Interviewer: The target is phosphoenolpyruvate--glycerone phosphotransferase, or possibly one domain of it.

Target sequence: MIGLLIVSHSGQAAAGIREIAMEMGGDEETIAAVGGDPDGGIGTSIDEIQAALSDLLEATDGVVVLVDLGSAVMNAETAIEMVEADTDAEIEIADAPIVEGALNAAASATSPKATVESVRESAEEARDISKL

Starting minibinder: NEISEEAEEEIEEIVEEAEELFEELVEELEEVEEDEDEEFAEESRNRLLKPIHRLEEQSGDNSPEARRARLAATMRVIELILALRSIVRNR

Predicted complex (target, then binder):
């Protein structure tokens, strides 16, 4: 079981992307969304990312993280380091468009052969999707 | 450089099979009781995921053109999954 964490500067955006991704499969224990700064504004929170990663790892063997903007990467990396201090589970950030990447990743994660690497690669292939 | 004829034909077959399955599922929905909608949607999604897994397992042609074709096919099937869910919800 490979988990997905959707991180956005907007909590509402993260939740909406999670809603679409869950149509491919998964549930609240395997797909999570976080976003917004601690006072409810636009931003990200290391503590929220860390808590979501910890929760996902209770039901999964590893996690692929998707971010809305590159400015979320530092906070995501910090949270990953904090979680990896206490687990051997594999956690990777995908360099992908967040919506198409979440859809590809969620569909890929339903495969019995899914690994963190294969799900991350599926998310990253979404960079090549043409909408026109 | 170019997608092989064999890979192109296989991808086209997978997409065609997925589109036919989608149409069959829409017709089957007419016979599904209202209180079975969610079970039907879940089973139908699982059946439509199989083509996506087949596309991911295809390994004979790794050219950029073949990878783009498989990605486009995957996105097409994902759109069928979303469309079916919308049809079930709006019933």
């Amino acid at each position: 079981m490979i988990g997905l964490l959707i991180v956005s500067h907007s909590g509402q955006a993260a939740a909406g992307i999670r809603e679409i991704a869950m149509e491919m499969g998964g549930d609240e224990e395997t797909i999570a969304a976080v976003g917004g700064d601690p006072d409810g504004g636009i931003g990200t929170s290391i503590d929220e990312i860390q808590a979501a990663l910890s929760d996902l790892l209770e039901a999964t063997d590893g996690v692929v993280v998707l971010v809305d903007l590159g400015s979320a990467v530092m906070n995501a990396e910090t949270a990953i380091e904090m979680v990896e201090a206490d687990t051997d589970a594999e956690i990777e950030i995908a360099d992908a468009p967040i919506v198409e990447g979440a859809l590809n990743a969620a569909a890929s994660a339903t495969s019995p052969k899914a690994t963190v690497e294969s799900v991350r690669e599926s998310a990253e292939e979404a960079r090549d999707i043409s909408k026109l | 450089n170019e997608i092989s004829e064999e890979a192109e034909e296989e991808i086209e077959e997978i997409v065609e099979e997925a589109e036919e399955l989608f149409e069959e599922l829409v017709e089957e929905l007419e016979e599904v009781e209202e209180d079975e909608d969610e079970e039907f949607a879940e089973e139908s999604r699982n059946r439509l995921l199989k083509p996506i897994h087949r596309l991911e397992e295809q390994s004979g042609d790794n050219s950029p053109e073949a990878r783009r074709a498989r990605l486009a096919a995957t996105m097409r099937v994902i759109e069928l999954i979303l469309a079916l869910r919308s049809i079930v919800r709006n019933r």

Where is the site?

Designer: On a mostly helical surface. The binder's second helix meets target M24, G25 and the stretch from A107 to K113. Its third helix meets target E23, M24, L103, E125, D128 and I129. All structures and binding outcomes here are computed, not measured.

Interviewer: Each trial is compared with the best design so far, the parent sequence. What does the binder swap H53->Y do?

Designer: It is expected to hurt badly. Like histidine, tyrosine hydrogen-bonds to target T110 and rests against T110 and S111, even adding a backbone bond. But binder I52 loses target A107, so the larger ring may disturb the fit.

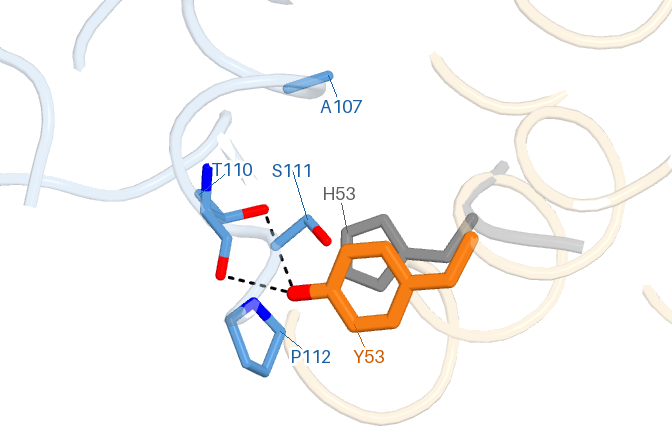
H53->Y beside target A107, T110, S111 and P112, with the old side chain gray, the new one orange and target residues blue. Only one of the repeated predictions is pictured each time, with dashes for its possible hydrogen bonds; some don't hold up in repeat predictions, and the text doesn't count them.

Interviewer: What about D37->L, in the second helix?

Designer: The modelled interaction gets stronger, and L37 joins the parent sequence. Neither residue steadily touches the target, so contacts don't explain it. Leucine's greater preference for helices might contribute.

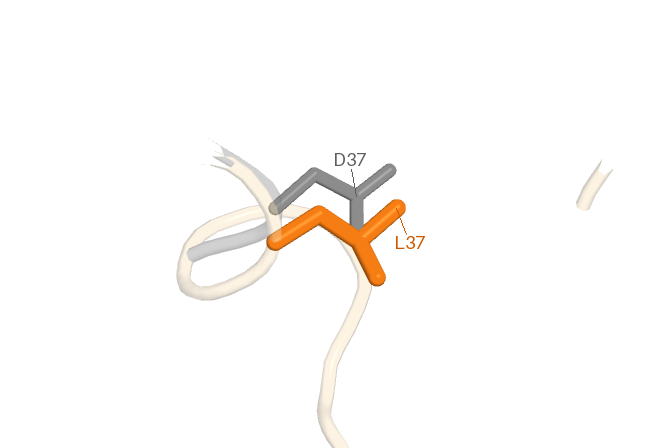
D37->L, with no target residue near enough to draw.

Interviewer: And R45->L, L71->K and I78->L together?

Designer: The modelled interaction gets much weaker. Binder L45 keeps target M24 but loses G25, and L78 loses target N104. K71 forms a salt bridge with target D128 while giving up I129. New hydrogen bonds elsewhere don't compensate, and no single swap can be blamed.

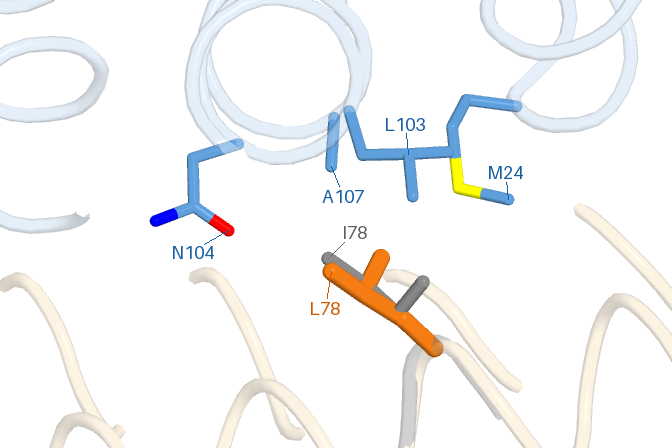
I78->L with target M24, L103, N104 and A107.

Interviewer: How do I81->V, R85->T and R89->Y fare?

Designer: They are expected to hurt considerably. Binder V81 still touches target M24, but both arginines' salt bridges to target E23 disappear. T85 offers a hydrogen bond instead, and Y89 nothing steady. Leaving that glutamate without a positive partner may be costly.

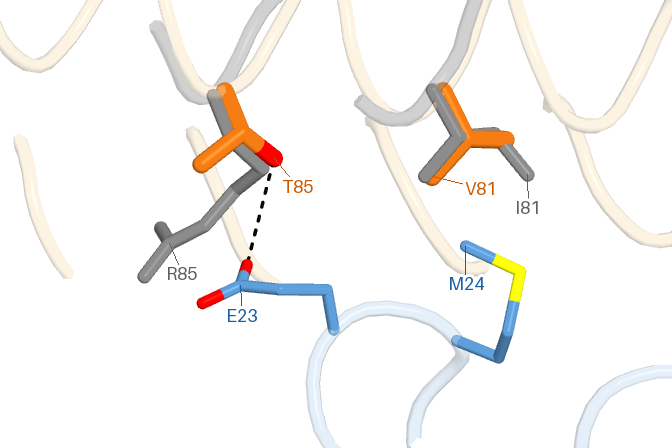
I81->V and R85->T near target E23 and M24.

Interviewer: What happens with L49->R and L71->H?

Designer: The modelled interaction weakens sharply, and the binder cannot be placed reliably. In the parent sequence, L49 lies against target A107 and T110, and L71 against E125, D128 and I129. Polar replacements may suit those contacts poorly.

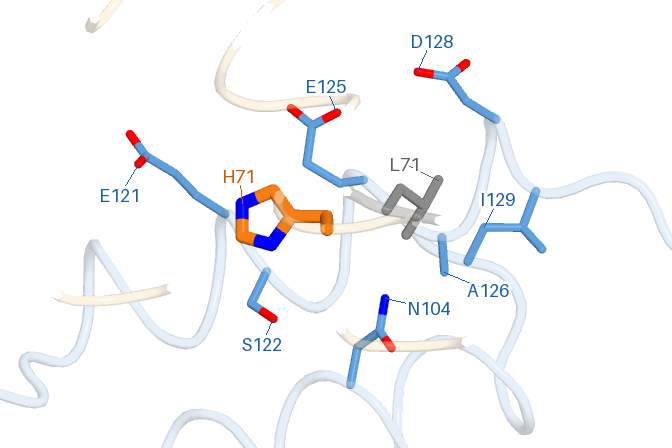
L71->H with target residues including N104, E125, D128 and I129.

Interviewer: And L49->N with L71->R?

Designer: That pair is expected to hurt. Binder N49 leaves target A107 and T110 and hydrogen-bonds to the M24 backbone. R71 pairs with target D128 but loses I129. Even with extra backbone bonds from binder R45 and H53, polar contacts apparently don't replace the leucines' packing.

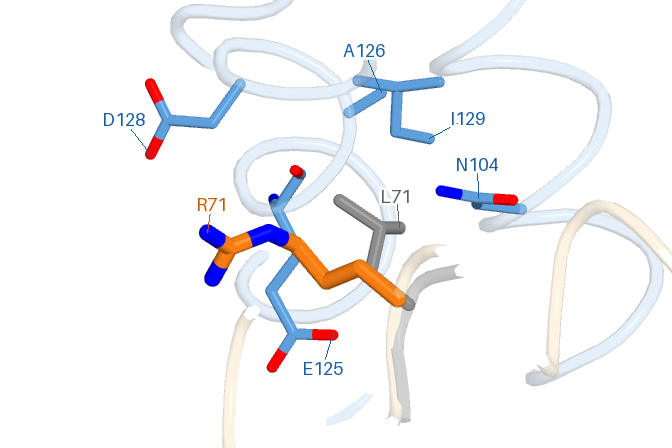
L71->R near target N104, E125, D128 and I129.

Interviewer: What comes of R45->D, L49->I and E56->Q?

Designer: A much weaker modelled interaction. Binder D45 leaves target M24 and G25 and only grazes E23, a like charge. I49 keeps target A107 but loses T110. Q56 trades a hydrogen bond with target S108 for one with the N104 backbone. Any of these could contribute.

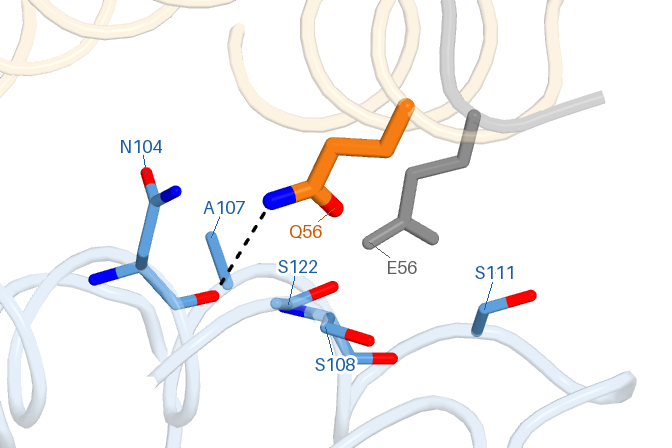
E56->Q with target N104, A107, S108, S111 and S122.

Interviewer: How about L49->M and L82->R?

Designer: They are expected to hurt greatly, and no dependable binding arrangement emerges. Binder L82 normally lies against target E23 and M24. Arginine could suit the glutamate, but may put a charge against the greasy methionine. Its effect can't be separated from that of M49.

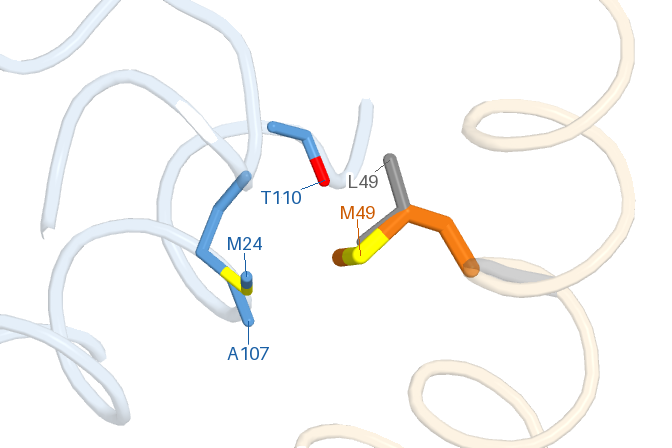
L49->M overlaid on the parent's pose, with target M24, A107 and T110.

Interviewer: Suppose H53->Y comes with E57->W?

Designer: The modelled interaction gets weaker. Binder Y53 keeps its hold on target T110 but lacks histidine's hydrogen bond to the S111 backbone. W57 still touches target K113, yet a neutral ring cannot form glutamate's salt bridge.

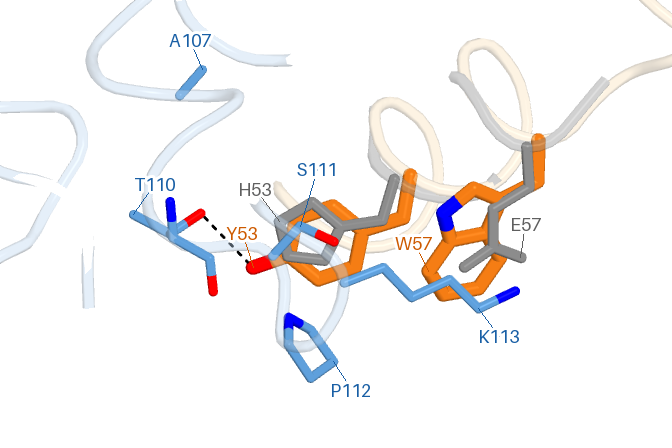
H53->Y and E57->W beside target T110, S111, P112 and K113.

Interviewer: What do L82->Y and R85->A do?

Designer: They are expected to hurt. Binder Y82 keeps target E23 and M24 and reaches I20, hydrogen-bonding to its backbone, while A85 gives up the E23 salt bridge. Binder I78 also loses target L103 and N104, and L71 loses E125, so the bulky ring may shift the third helix.

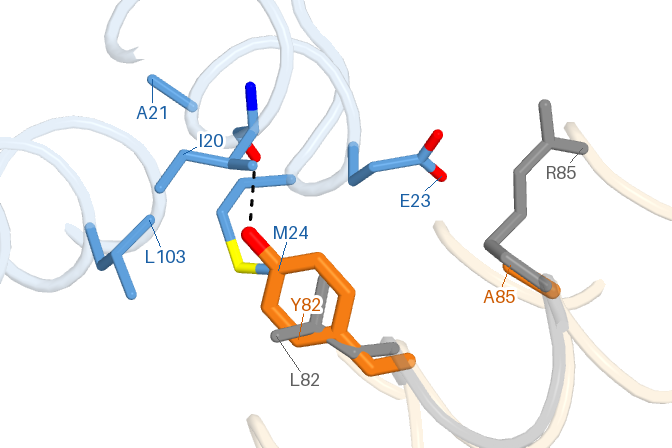
L82->Y and R85->A with target I20, E23, M24 and L103.

Interviewer: And L49->M, M75->N and I81->W?

Designer: Together they weaken the modelled interaction. Binder M49 loses target T110, while N75 maintains the contact with I129. W81 stays on target M24 and bonds to the E23 backbone, but binder I78 again loses L103 and N104, perhaps because of tryptophan's bulk.

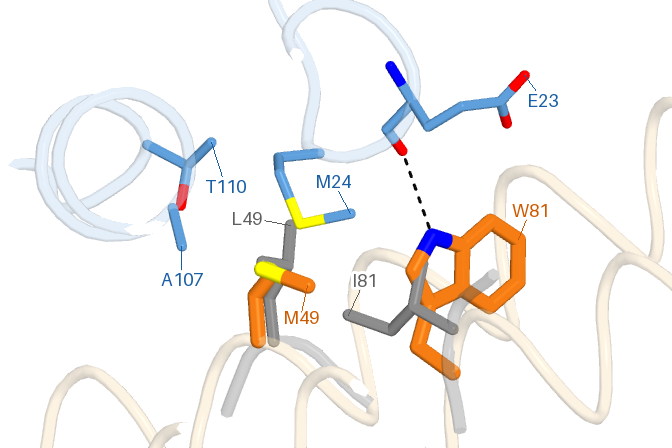
L49->M and I81->W near target E23, M24, A107 and T110.

Interviewer: What about I81->F alone?

Designer: It is expected to hurt severely, leaving the binder's position uncertain. This swap is isolated, so the position matters. I infer that isoleucine fits against target M24 in a way a broad, rigid ring cannot.

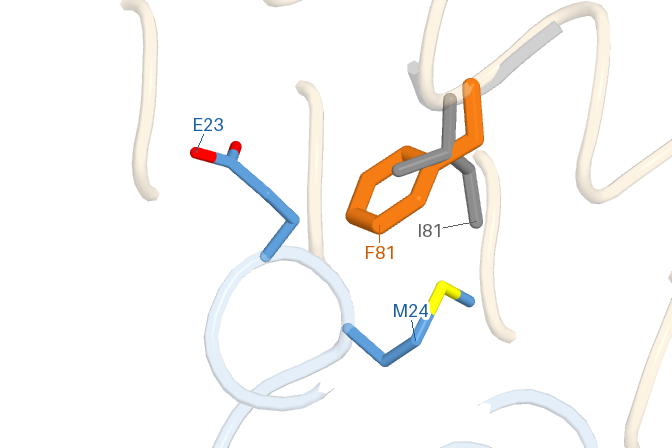
I81->F beside target E23 and M24.

Interviewer: How do R45->M, I52->G and R85->N turn out?

Designer: The modelled interaction becomes far weaker. Binder M45 preserves the contacts with target M24 and G25, and N85 replaces the E23 salt bridge with a hydrogen bond. G52 has no side chain to meet target A107, and glycine tends to loosen helices, making it a plausible but unproven culprit.

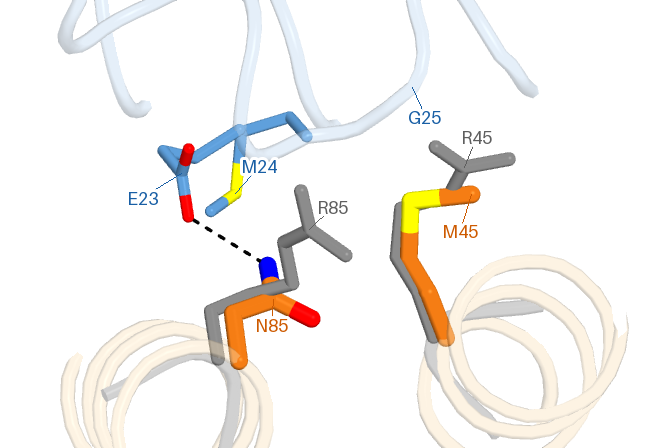
R45->M and R85->N with target E23, M24 and G25.

Interviewer: And E57->D?

Designer: The modelled interaction is essentially unchanged, so the parent sequence keeps E57. Aspartate loses some packing against target K113 but retains the salt bridge, suggesting that charge matters more than length here.

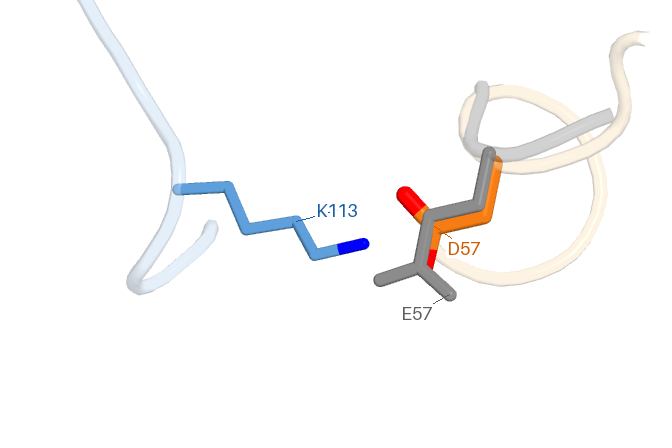
E57->D next to target K113.

Interviewer: What is the effect of L49->F and R85->E?

Designer: They are expected to hurt a great deal, with no trustworthy placement of the binder. Phenylalanine may crowd the spot where leucine meets target A107 and T110. Binder E85 would face target E23, turning attraction into likely repulsion.

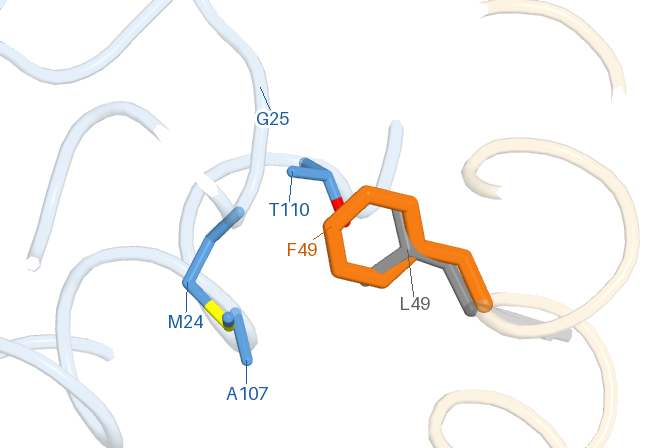
L49->F with target M24, G25, A107 and T110.

Interviewer: What about L71->V, I81->A and R89->H?

Designer: The modelled interaction weakens drastically, and the complex is again uncertain. Each binder side chain gets smaller, which could thin the packing near target I129 and M24 and remove a salt bridge to E23.

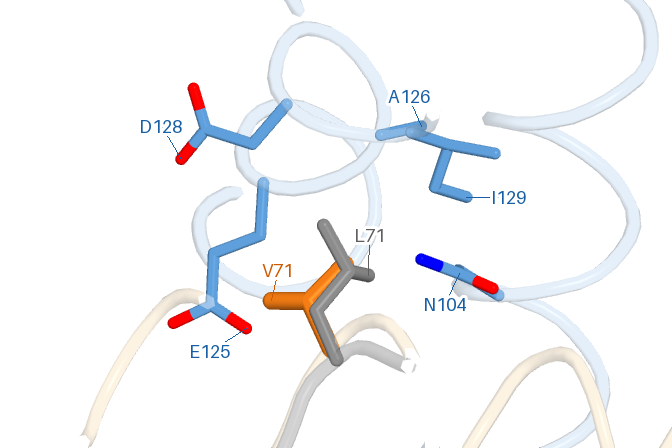
L71->V near target N104, E125, D128 and I129.

Interviewer: And L71->W by itself?

Designer: It is expected to hurt. Tryptophan touches target E125 but loses leucine's contacts with D128 and I129. Binder H53 gains a bond to the target A107 backbone, yet the large ring seems poorly accommodated.

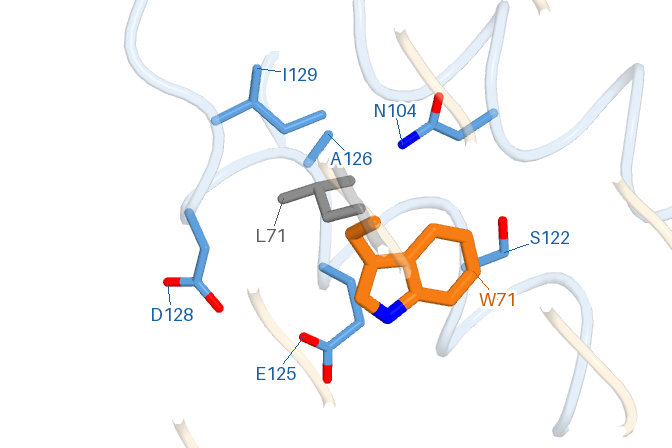
L71->W with target residues including S122, E125, D128 and I129.

Interviewer: What happens with M75->Q and R85->A?

Designer: The pair is expected to help, and both enter the parent sequence. Binder Q75 keeps methionine's contact with target I129, and its amide adds a hydrogen bond to N104. A85 only brushes target E23, so that salt bridge is dispensable here, with R89 still available. Glutamine may drive the gain, but neither swap appears alone.

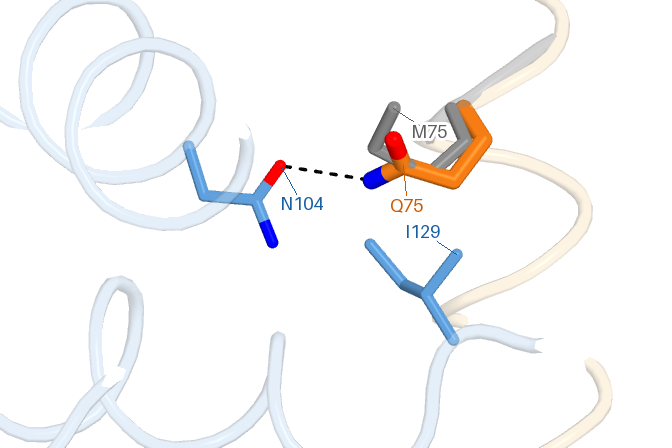
M75->Q beside target N104 and I129.

Interviewer: And Q58->L, L71->I and A83->E?

Designer: The modelled interaction gets stronger, and all three are carried forward. Binder positions 58 and 83 make no steady target contact before or after. I71 touches only target E125, and binder E56 loses some packing against S108. However, binder R67 now forms a salt bridge with target D128, and R70 with E125. Those pairings may explain the gain, though which swap enables them is unclear.

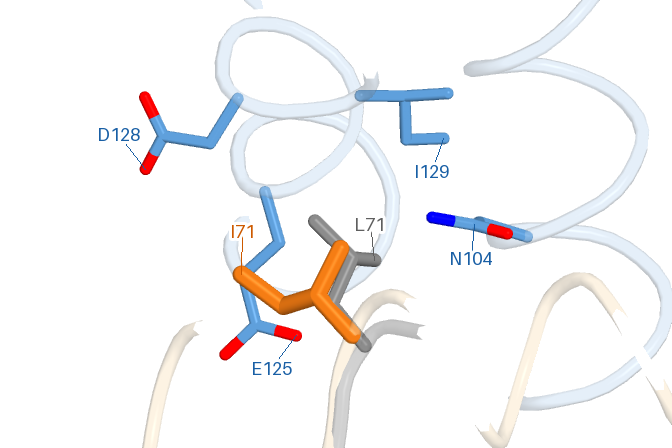
L71->I with target N104, E125, D128 and I129.

Interviewer: Which design is best overall?

Designer: That one, combining D37->L, Q58->L, L71->I, M75->Q, A83->E and R85->A. Its predicted interface is confident, and its modelled interaction is much stronger than at the start.

Final sequence: NEISEEAEEEIEEIVEEAEELFEELVEELEEVEEDELEEFAEESRNRLLKPIHRLEELSGDNSPEARRARIAATQRVIELILELASIVRNR

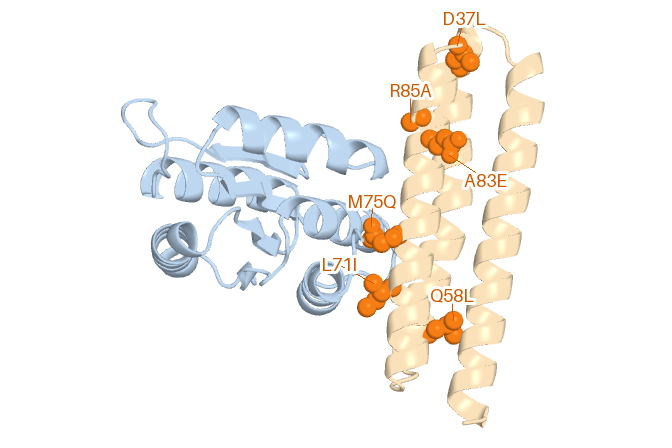
The final complex, with the target pale blue, the binder pale orange and side chains that differ from the start as orange spheres.

Interviewer: So what does this target want from a binder?

Designer: The predictions favor a core of medium-sized, nonpolar side chains: binder L49 and I52 against target A107, and I78, I81 and L82 around M24, with R45 alongside. Polar target residues take polar partners, with binder H53 bonding to T110 and E56 to S108. Binder I71 sits by target E125, and Q75 by I129, although its bond to N104 doesn't persist in the final model.

Around the edges, they favor complementary charges: an acid at binder 57 for target K113, and arginines at 67, 70 and 89 for D128, E125 and E23. Position 85 can be small.

Single swaps argue against tyrosine at 53, tryptophan at 71 and phenylalanine at 81. Combined swaps suggest, less firmly, avoiding replacements for L49 or L82, glycine at 52 and acids facing target E23. Extra hydrogen bonds often accompany weaker predicted binding here, so preserving the core's fit comes first.